# Mutating a minibinder against a TetR family regulator

The target is a TetR family transcriptional regulator from Shimia, possibly just one domain of it.

Target sequence: MQGLSGTTLAKVADRAGVSQGVLVFHFKSKSGLLNATCRHLIEDYMQLWQPALDLINPAERITGLVRADFDPSICSPQQLALWFAFWGEGNAHNWYDDFCRDAERQRTDAMIDTCRALVPSENPEILAQSIDCFIDGLWLQMHLQGEKVTPQDAQERALGHLHLLLPNIV

Starting minibinder: MTEAEKLEAKFKKAAKEFKELMAEVKKNPGGKETDAQRERAQELFYLMILLTIKMGDLDIYDVLQ

The two are predicted to dock like this:
Amino acid sequence: MQGLSGTTLAKVADRAGVSQGVLVFHFKSKSGLLNATCRHLIEDYMQLWQPALDLINPAERITGLVRADFDPSICSPQQLALWFAFWGEGNAHNWYDDFCRDAERQRTDAMIDTCRALVPSENPEILAQSIDCFIDGLWLQMHLQGEKVTPQDAQERALGHLHLLLPNIV
Amino acid sequence: MTEAEKLEAKFKKAAKEFKELMAEVKKNPGGKETDAQRERAQELFYLMILLTIKMGDLDIYDVLQ
């Protein structure tokens, strides 16, 4: 049987109150599971960062975008394992579809646009990249070090980094 | 609500919908799901796997062996 362990089926079946046989009938492929999981993670992430776009003050907006990346619902140890597993898999397969790519682009564009509002005479793309790459590094540290670095600890570091980059603004 | 409570509620909702969908399928001629029912059942199954992972009861690498 390709794709699912018996332990996986047993745990999900027990929790759902259905037979394993009913569940296994609906498994199709590893790619389908990865795509569905990626879409759910991205949708949950979008619910967290998109409200920042309603903030008219760009200093508040950039702070909101940064804070959203450290909400425990998307960067718990279990969530980080999912995110890093997908980034390790996605480049080799077609399951990372246009929805996933477009959502990633929207988040990148939101940060760039916010940075452009804050530093119109500088390079907002490099500023946004500095912020987002630093956050990615914090996610990696959290993933590698487990609960030694909490989402709150990492958020404080990310906001401190933001302050270093924009000391008179945030 | 705690994050654990939110995840549990989402799982219960998905499981309830999945069971209701299976009951609807049994009422179809020959007990055969439509394409839409099959797609939704698969979505709910994958969601239940994901939520079990998020709750810490499964590891994604164990799921995909």

The binder has 65 residues and three helices. Helix 1 lies against target R15, A16 and the stretch from V18 to H26. Helix 2 runs from target K28 past L33 and H40 to D44, while helix 3 reaches target T8, L34 and L82.

Every structure and effect on binding here comes from a computer prediction, with nothing measured. Each round mutates the best design so far and is compared with it.

## Round 1: F18E/K19P/D62E

What do two glutamates and a helix 1 proline do?

Result: They are expected to reduce affinity. Binder F18 rested against target V18, V22, L23 and H26, whereas E18 holds only H26. P19 loses the hydrogen bond to target A16 and may strain the helix. E62 gains a salt bridge to target K11, apparently too little compensation.

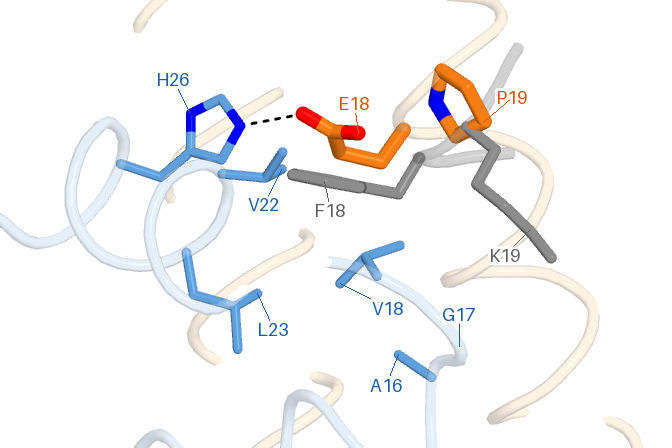
F18E/K19P near target A16, V18, L23 and H26, with old side chains gray, new ones orange and target residues blue. These views use one predicted model apiece and draw its polar contacts as dashes; the discussion ignores those that don't recur across predictions.

## Round 2: I60K

Can lysine replace an isoleucine in helix 3?

Result: The mutant scores far below the starting design. Binder I60 sat against target L82 and A85, and with lysine the binder cannot be placed reliably. A charge probably suits this nonpolar patch poorly.

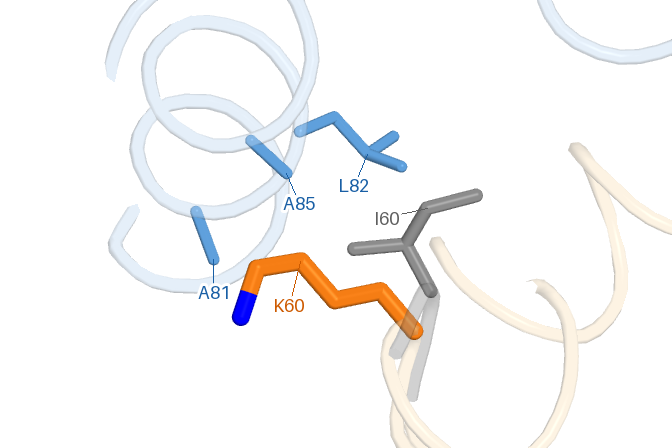
I60K beside target A81, L82 and A85.

## Round 3: R38K/Q42D/F45L

How does helix 2 take a lysine, an aspartate and a leucine?

Result: The trio is expected to enhance affinity and is carried forward. Binder D42 adds a salt bridge to target K28, which glutamine only touched, though K38 brings a like charge nearby. L45 keeps target L23, H26 and F27 but releases L4 and L9. The charge pair may help, but its effect is not isolated.

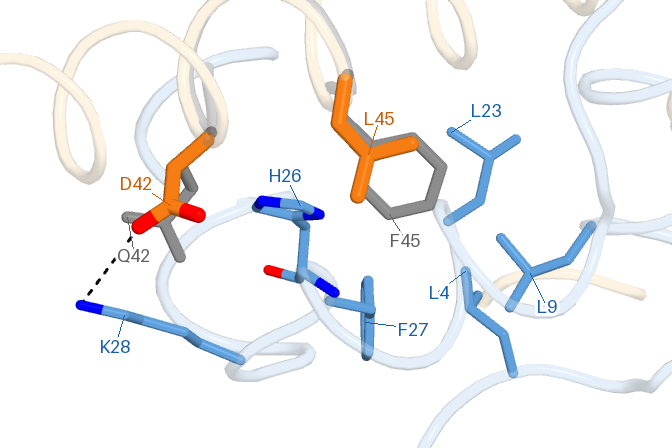
F45L and Q42D with target L23, H26, F27 and K28.

## Round 4: E33P/Y46G/T52L

What follows from a loop proline, plus glycine and leucine in helix 2?

Result: This design scores above the best so far and replaces it. Binder Y46 covered target F27, G32, L33 and A36; G46 instead makes a backbone hydrogen bond to T37, perhaps letting the helix settle closer. L52 leans on target V12 and R15, which threonine only grazed. P33 touches target H26 without the former hydrogen bond.

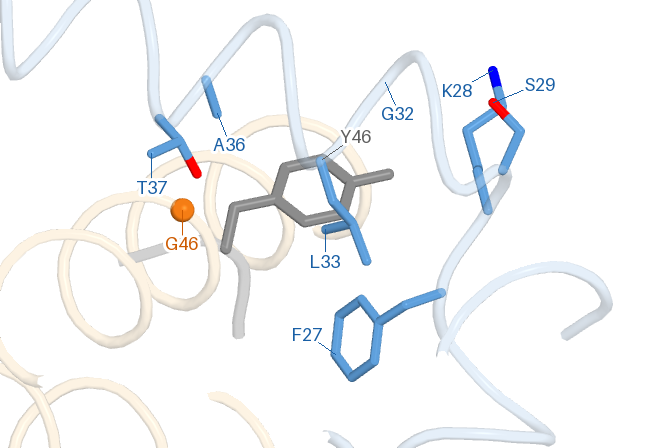
Y46G near target F27, L33, A36 and T37.

## Round 5: E43D

Does shortening one acidic side chain in helix 2 matter?

Result: E43D is expected to enhance affinity, and it is kept. Binder D43 retains the backbone hydrogen bond to target H40 and adds another to that histidine, plausibly because the shorter side chain positions its carboxylate better. Nearby, binder E39 gains a salt bridge to target K28.

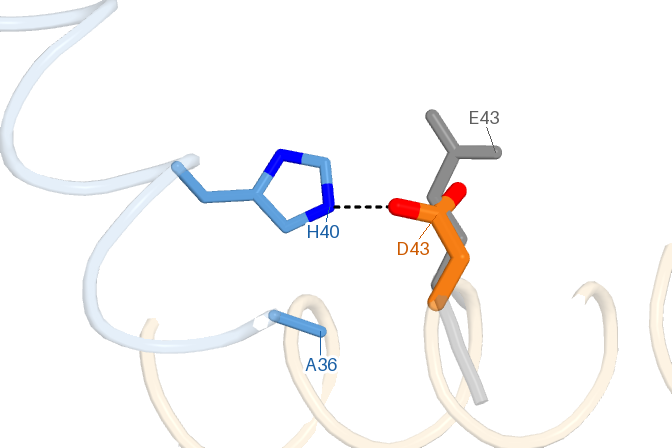
E43D beside target A36 and H40.

## Round 6: K38I/G46L/D62Q

How do two greasy residues in helix 2 and a glutamine in helix 3 fare?

Result: They are expected to reduce affinity sharply. Binder L46 touches target L33 and A36 but loses glycine's bond to T37. I38 leaves target K28, and Q62 drops the backbone hydrogen bonds to target S5 and T8. Bulk at position 46 may push the helix away.

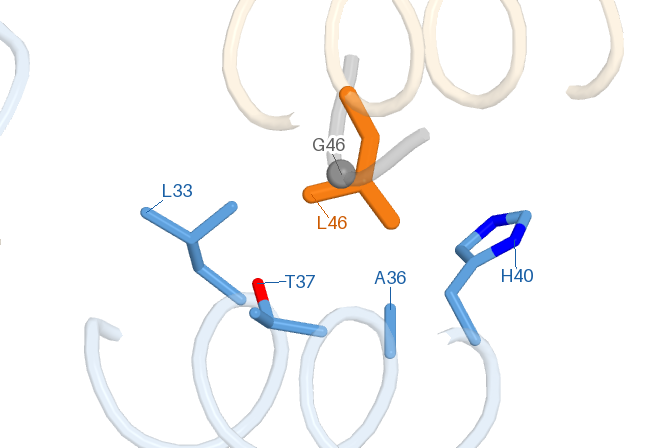
G46L among target L33, A36, T37 and H40.

## Round 7: E8L/F18L/L52V

What happens with aliphatic replacements across helices 1 and 2?

Result: The design scores far below the best so far. Binder L8 cannot form glutamate's salt bridge to target R15. L18 only brushes target L23, where phenylalanine also reached V18 and H26, and V52 largely withdraws from target V12 and R15. The smaller side chains seem to fall short.

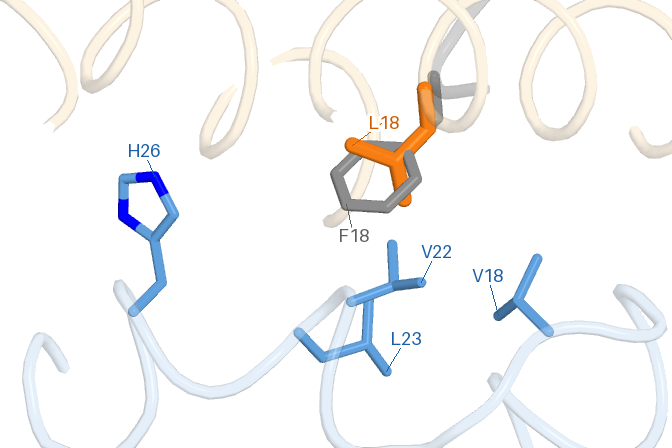
F18L facing target V18, V22, L23 and H26.

## Round 8: K54R/I60E/D62S

What do arginine in helix 2 and two polar replacements in helix 3 bring?

Result: A large reduction in affinity is expected. Binder R54 keeps the salt bridge to target D44 and adds a hydrogen bond to Q79, while S62 still bonds to target T8. E60, however, puts a charge against target A81 and L82 where isoleucine sat. Given round 2, it is the likeliest cause.

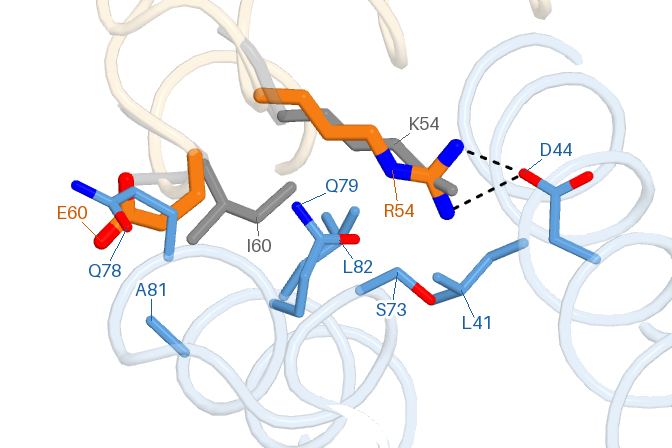
K54R and I60E near target D44, Q79, A81 and L82.

## Round 9: E8D/M48W/I49D

How do two aspartates and a helix 2 tryptophan play out?

Result: Together they score far below the best so far. Binder D8 preserves the salt bridge to target R15, and W48 reaches target V12 and A16, which methionine scarcely engaged. D49 replaces a hydrophobic contact with a carboxylate against target L33, probably a costly place to shed water.

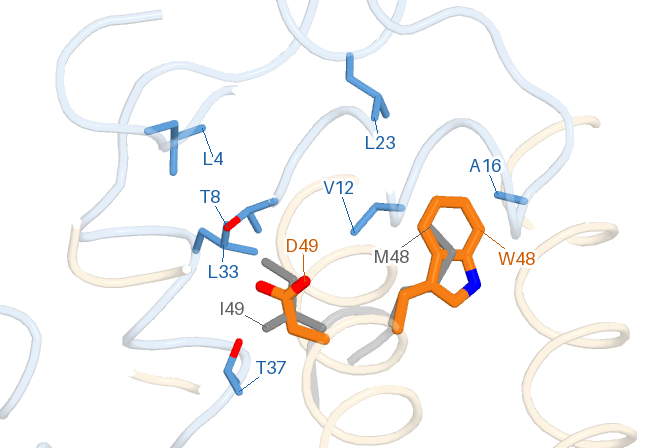
I49D and M48W with target V12, A16, L33 and T37.

## Round 10: K38E/L50F/I53V

What about a charge reversal and two size changes in helix 2?

Result: The combination is expected to reduce affinity. Binder E38 loses lysine's contact with target K28, despite its complementary charge. F50 extends beyond target H40 and L41 to D44 and L82, but V53 loses L82 and hardly reaches Q78. Their separate effects are unclear.

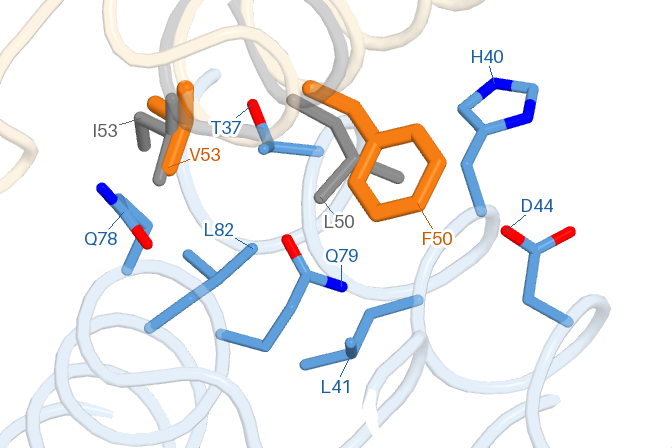
L50F and I53V near target H40, L41, Q78 and L82.

## Round 11: M22N/K38V/I60W

What comes of one mutation in each helix?

Result: The design scores about level with the best so far and is not kept. Binder N22 stays beside target V22 and now hydrogen bonds to H26, while V38 drifts from target K28. W60 keeps target L82 and trades A81 for L34, suggesting this position can accept a larger hydrophobic residue.

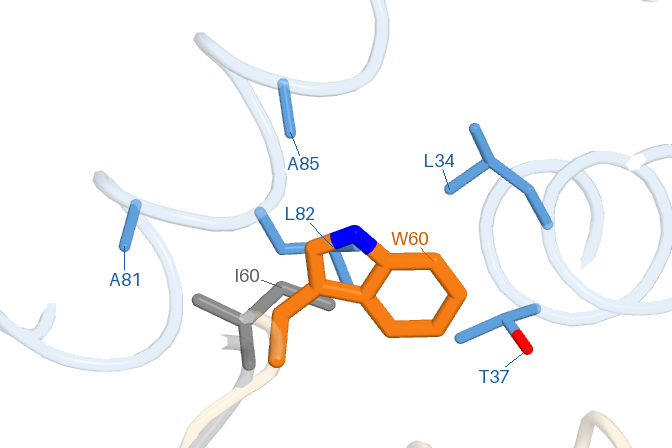
I60W among target L34, A81, L82 and A85.

## Round 12: V25F/D57H/V63A

How do phenylalanine in helix 1, histidine in a loop and alanine in helix 3 compare?

Result: They score below the best so far. Binder F25 touches target H26, as valine did. H57 turns the salt bridge to target R15 into a hydrogen bond, likely a weaker pairing. The backbone bond at binder position 63 moves from target K30 to T8.

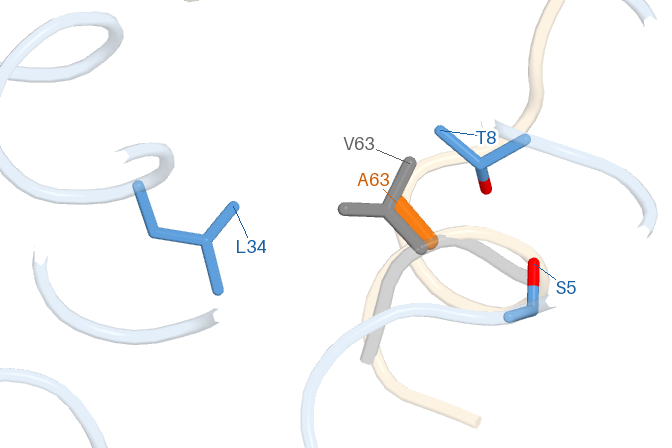
V63A near target S5, T8 and L34.

## Round 13: E8D/M22V/L47R

What if two helix 1 side chains shrink and helix 2 gains an arginine?

Result: Affinity is expected to stay about the same, and the mutations are set aside. Binder D8 still pairs with target R15, and the new valine keeps methionine's contacts with target V22 and H26. R47 stays against target H40 and adds a salt bridge to D44, without evident net benefit.

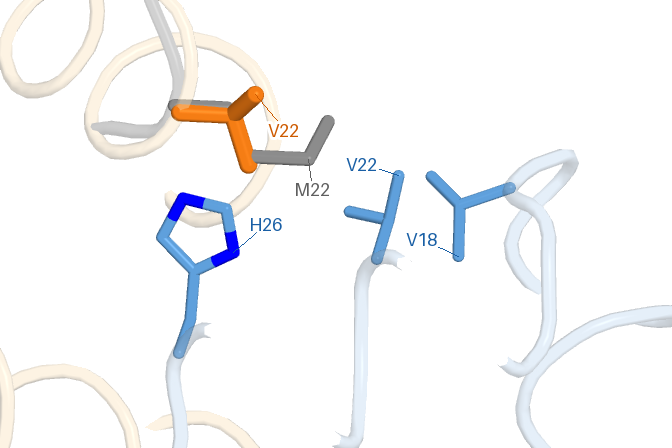
Binder M22V beside target V18, V22 and H26.

## Round 14: E39Y

What does a tyrosine do early in helix 2?

Result: It scores roughly even with the best so far, so glutamate stays. Binder Y39 rests against target K28 in place of a salt bridge. That particular charge pair appears replaceable.

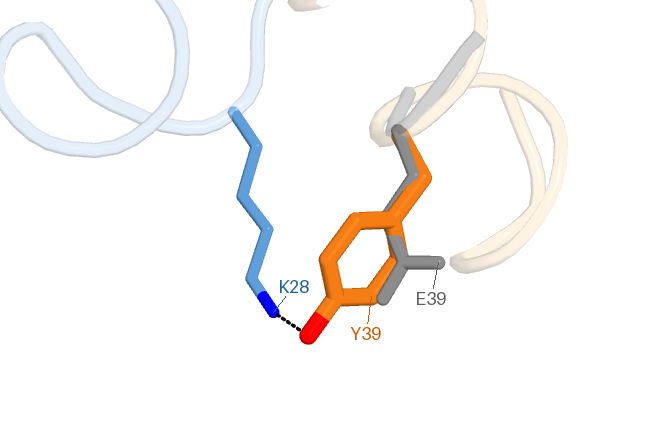
E39Y next to target K28.

## Round 15: K38N

And an asparagine at the neighboring position?

Result: Little change in affinity is expected, and lysine stays. Binder N38 touches target K28 as lysine did, so the positive charge seems unnecessary. Binder F18 loses touch with target H26 at no apparent cost.

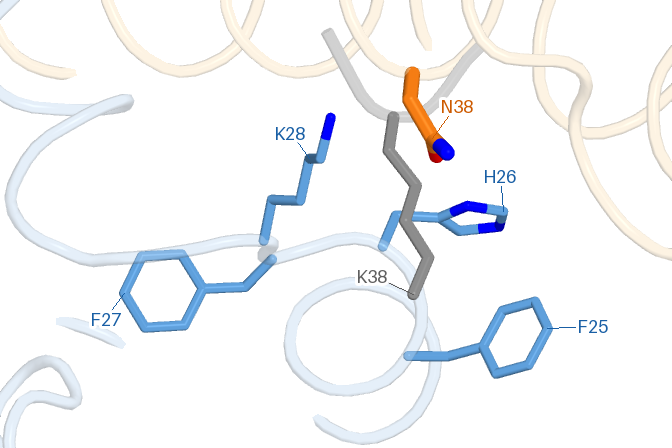
K38N near target F25, H26, F27 and K28.

## Round 16: G46S/I53H/D62L

How do two polar residues in helix 2 and a leucine in helix 3 fare?

Result: This set scores far below the best so far. Binder S46 meets target A36 but loses the bond to T37. H53 keeps target Q78 and L82, adding a bond to the Q78 backbone, while L62 releases target S5 and T8. As in round 6, positions 46 and 62 change together, so either could be responsible.

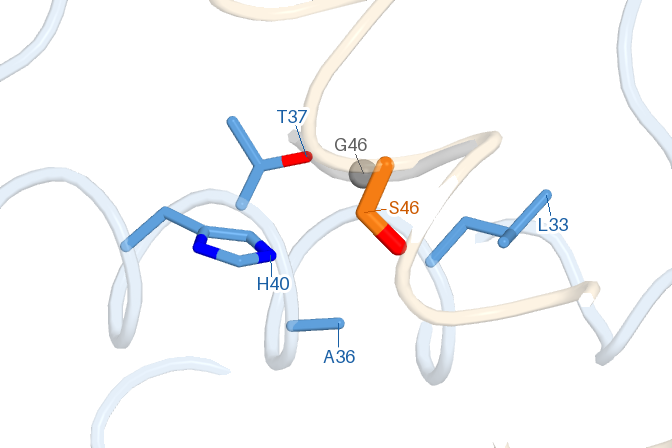
G46S beside target L33, A36, T37 and H40.

## Round 17: E8D/A41L/D57F

What does E8D do alongside larger residues in helix 2 and the following loop?

Result: Reduced affinity is expected. Binder D8 holds target R15, but F57 merely lies against that arginine, forfeiting aspartate's salt bridge. L41 makes less contact with target H26 than alanine did. Together with round 12, this suggests position 57 prefers an acid.

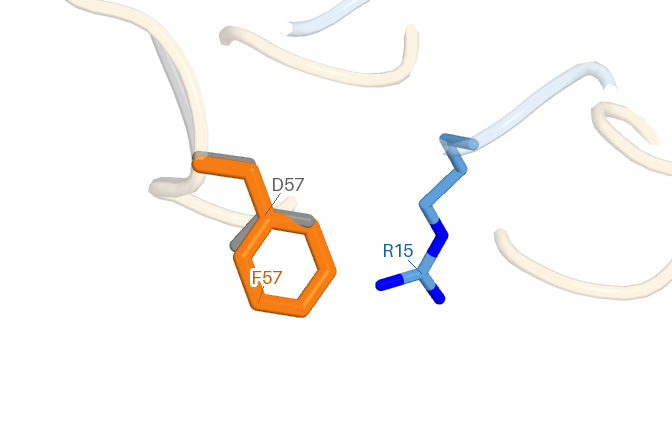
D57F against target R15.

## Round 18: G56F/L64R/Q65M

What happens when a loop glycine and the last two residues change?

Result: These mutations are expected to reduce affinity greatly. Binder L64 nestled against target L34 and W95 and bonded to K30 through its backbone; R64 keeps none of this. M65 finds no lasting partner, while F56 gains target Q78. Losing the hydrophobic anchor is a plausible explanation.

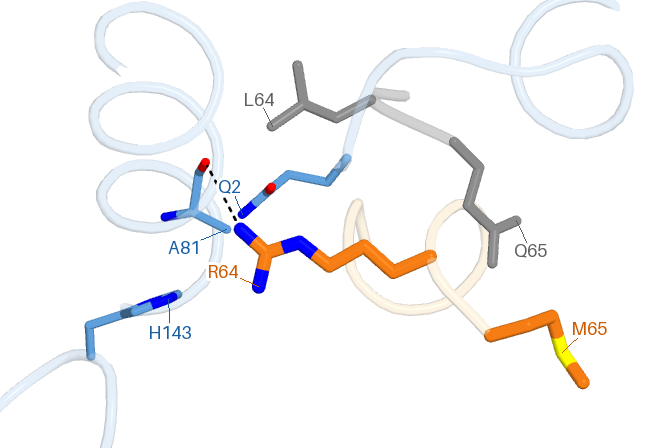
L64R and Q65M with target Q2, A81 and H143, the old binder laid onto the new pose.

## Round 19: D43T/L45S/I49A

How does helix 2 respond to threonine, serine and alanine?

Result: The variant scores far below the best so far. Binder T43 keeps only the backbone bond to target H40. S45 retains target F27 but loses L33, which A49 now only skims. Uncovering that leucine probably adds to the cost of the lost hydrogen bond.

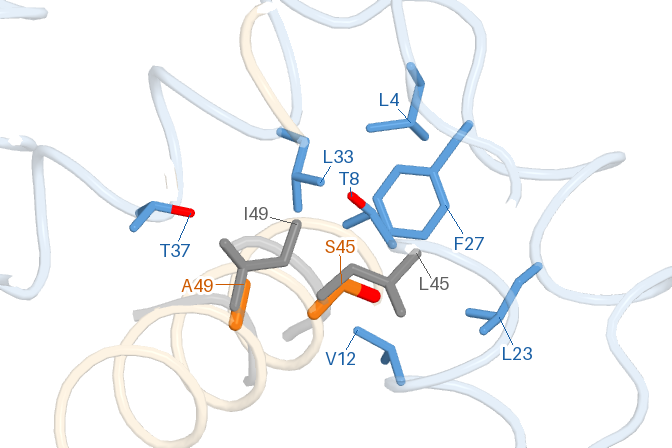
L45S and I49A near target L23, F27, L33 and T37.

## The overall best design

The best design comes from round 5 and carries E33P/R38K/Q42D/E43D/F45L/Y46G/T52L. It scores far above the start, with a confidently predicted interface.

Final sequence: MTEAEKLEAKFKKAAKEFKELMAEVKKNPGGKPTDAQKERADDLLGLMILLLIKMGDLDIYDVLQ

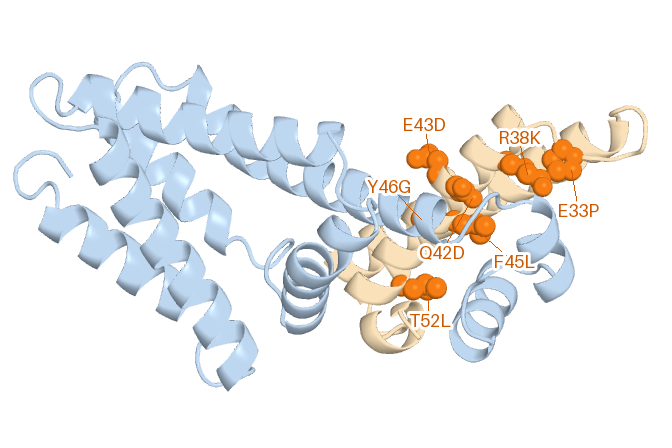
The final complex, with the target pale blue, the binder pale orange and side chains differing from the start as orange spheres.

## What this target wants

The predictions favor hydrophobic side chains large enough to reach their partners: binder F18 at target V18 and L23, L45 and I49 at target L33, L52 at target V12, I53 and I60 at target L82, and L64 at target L34 and W95.

Around these, they favor aspartate at binder position 43 for target H40, acids at 8 and 57 for target R15, and a basic residue at 54 for target D44. Binder D42 lies beside target K28, and G46 allows a backbone bond to target T37. Binder positions 22, 38, 39 and 47 look more flexible.

Designs score lower when they put charges at binder positions 18, 49, 60 or 64, shrink the hydrophobic anchors, or replace G46 or D57. Most of this evidence comes from combined mutations; the clearest single lessons from the predictions are to prefer aspartate over glutamate at 43 and to avoid lysine at 60.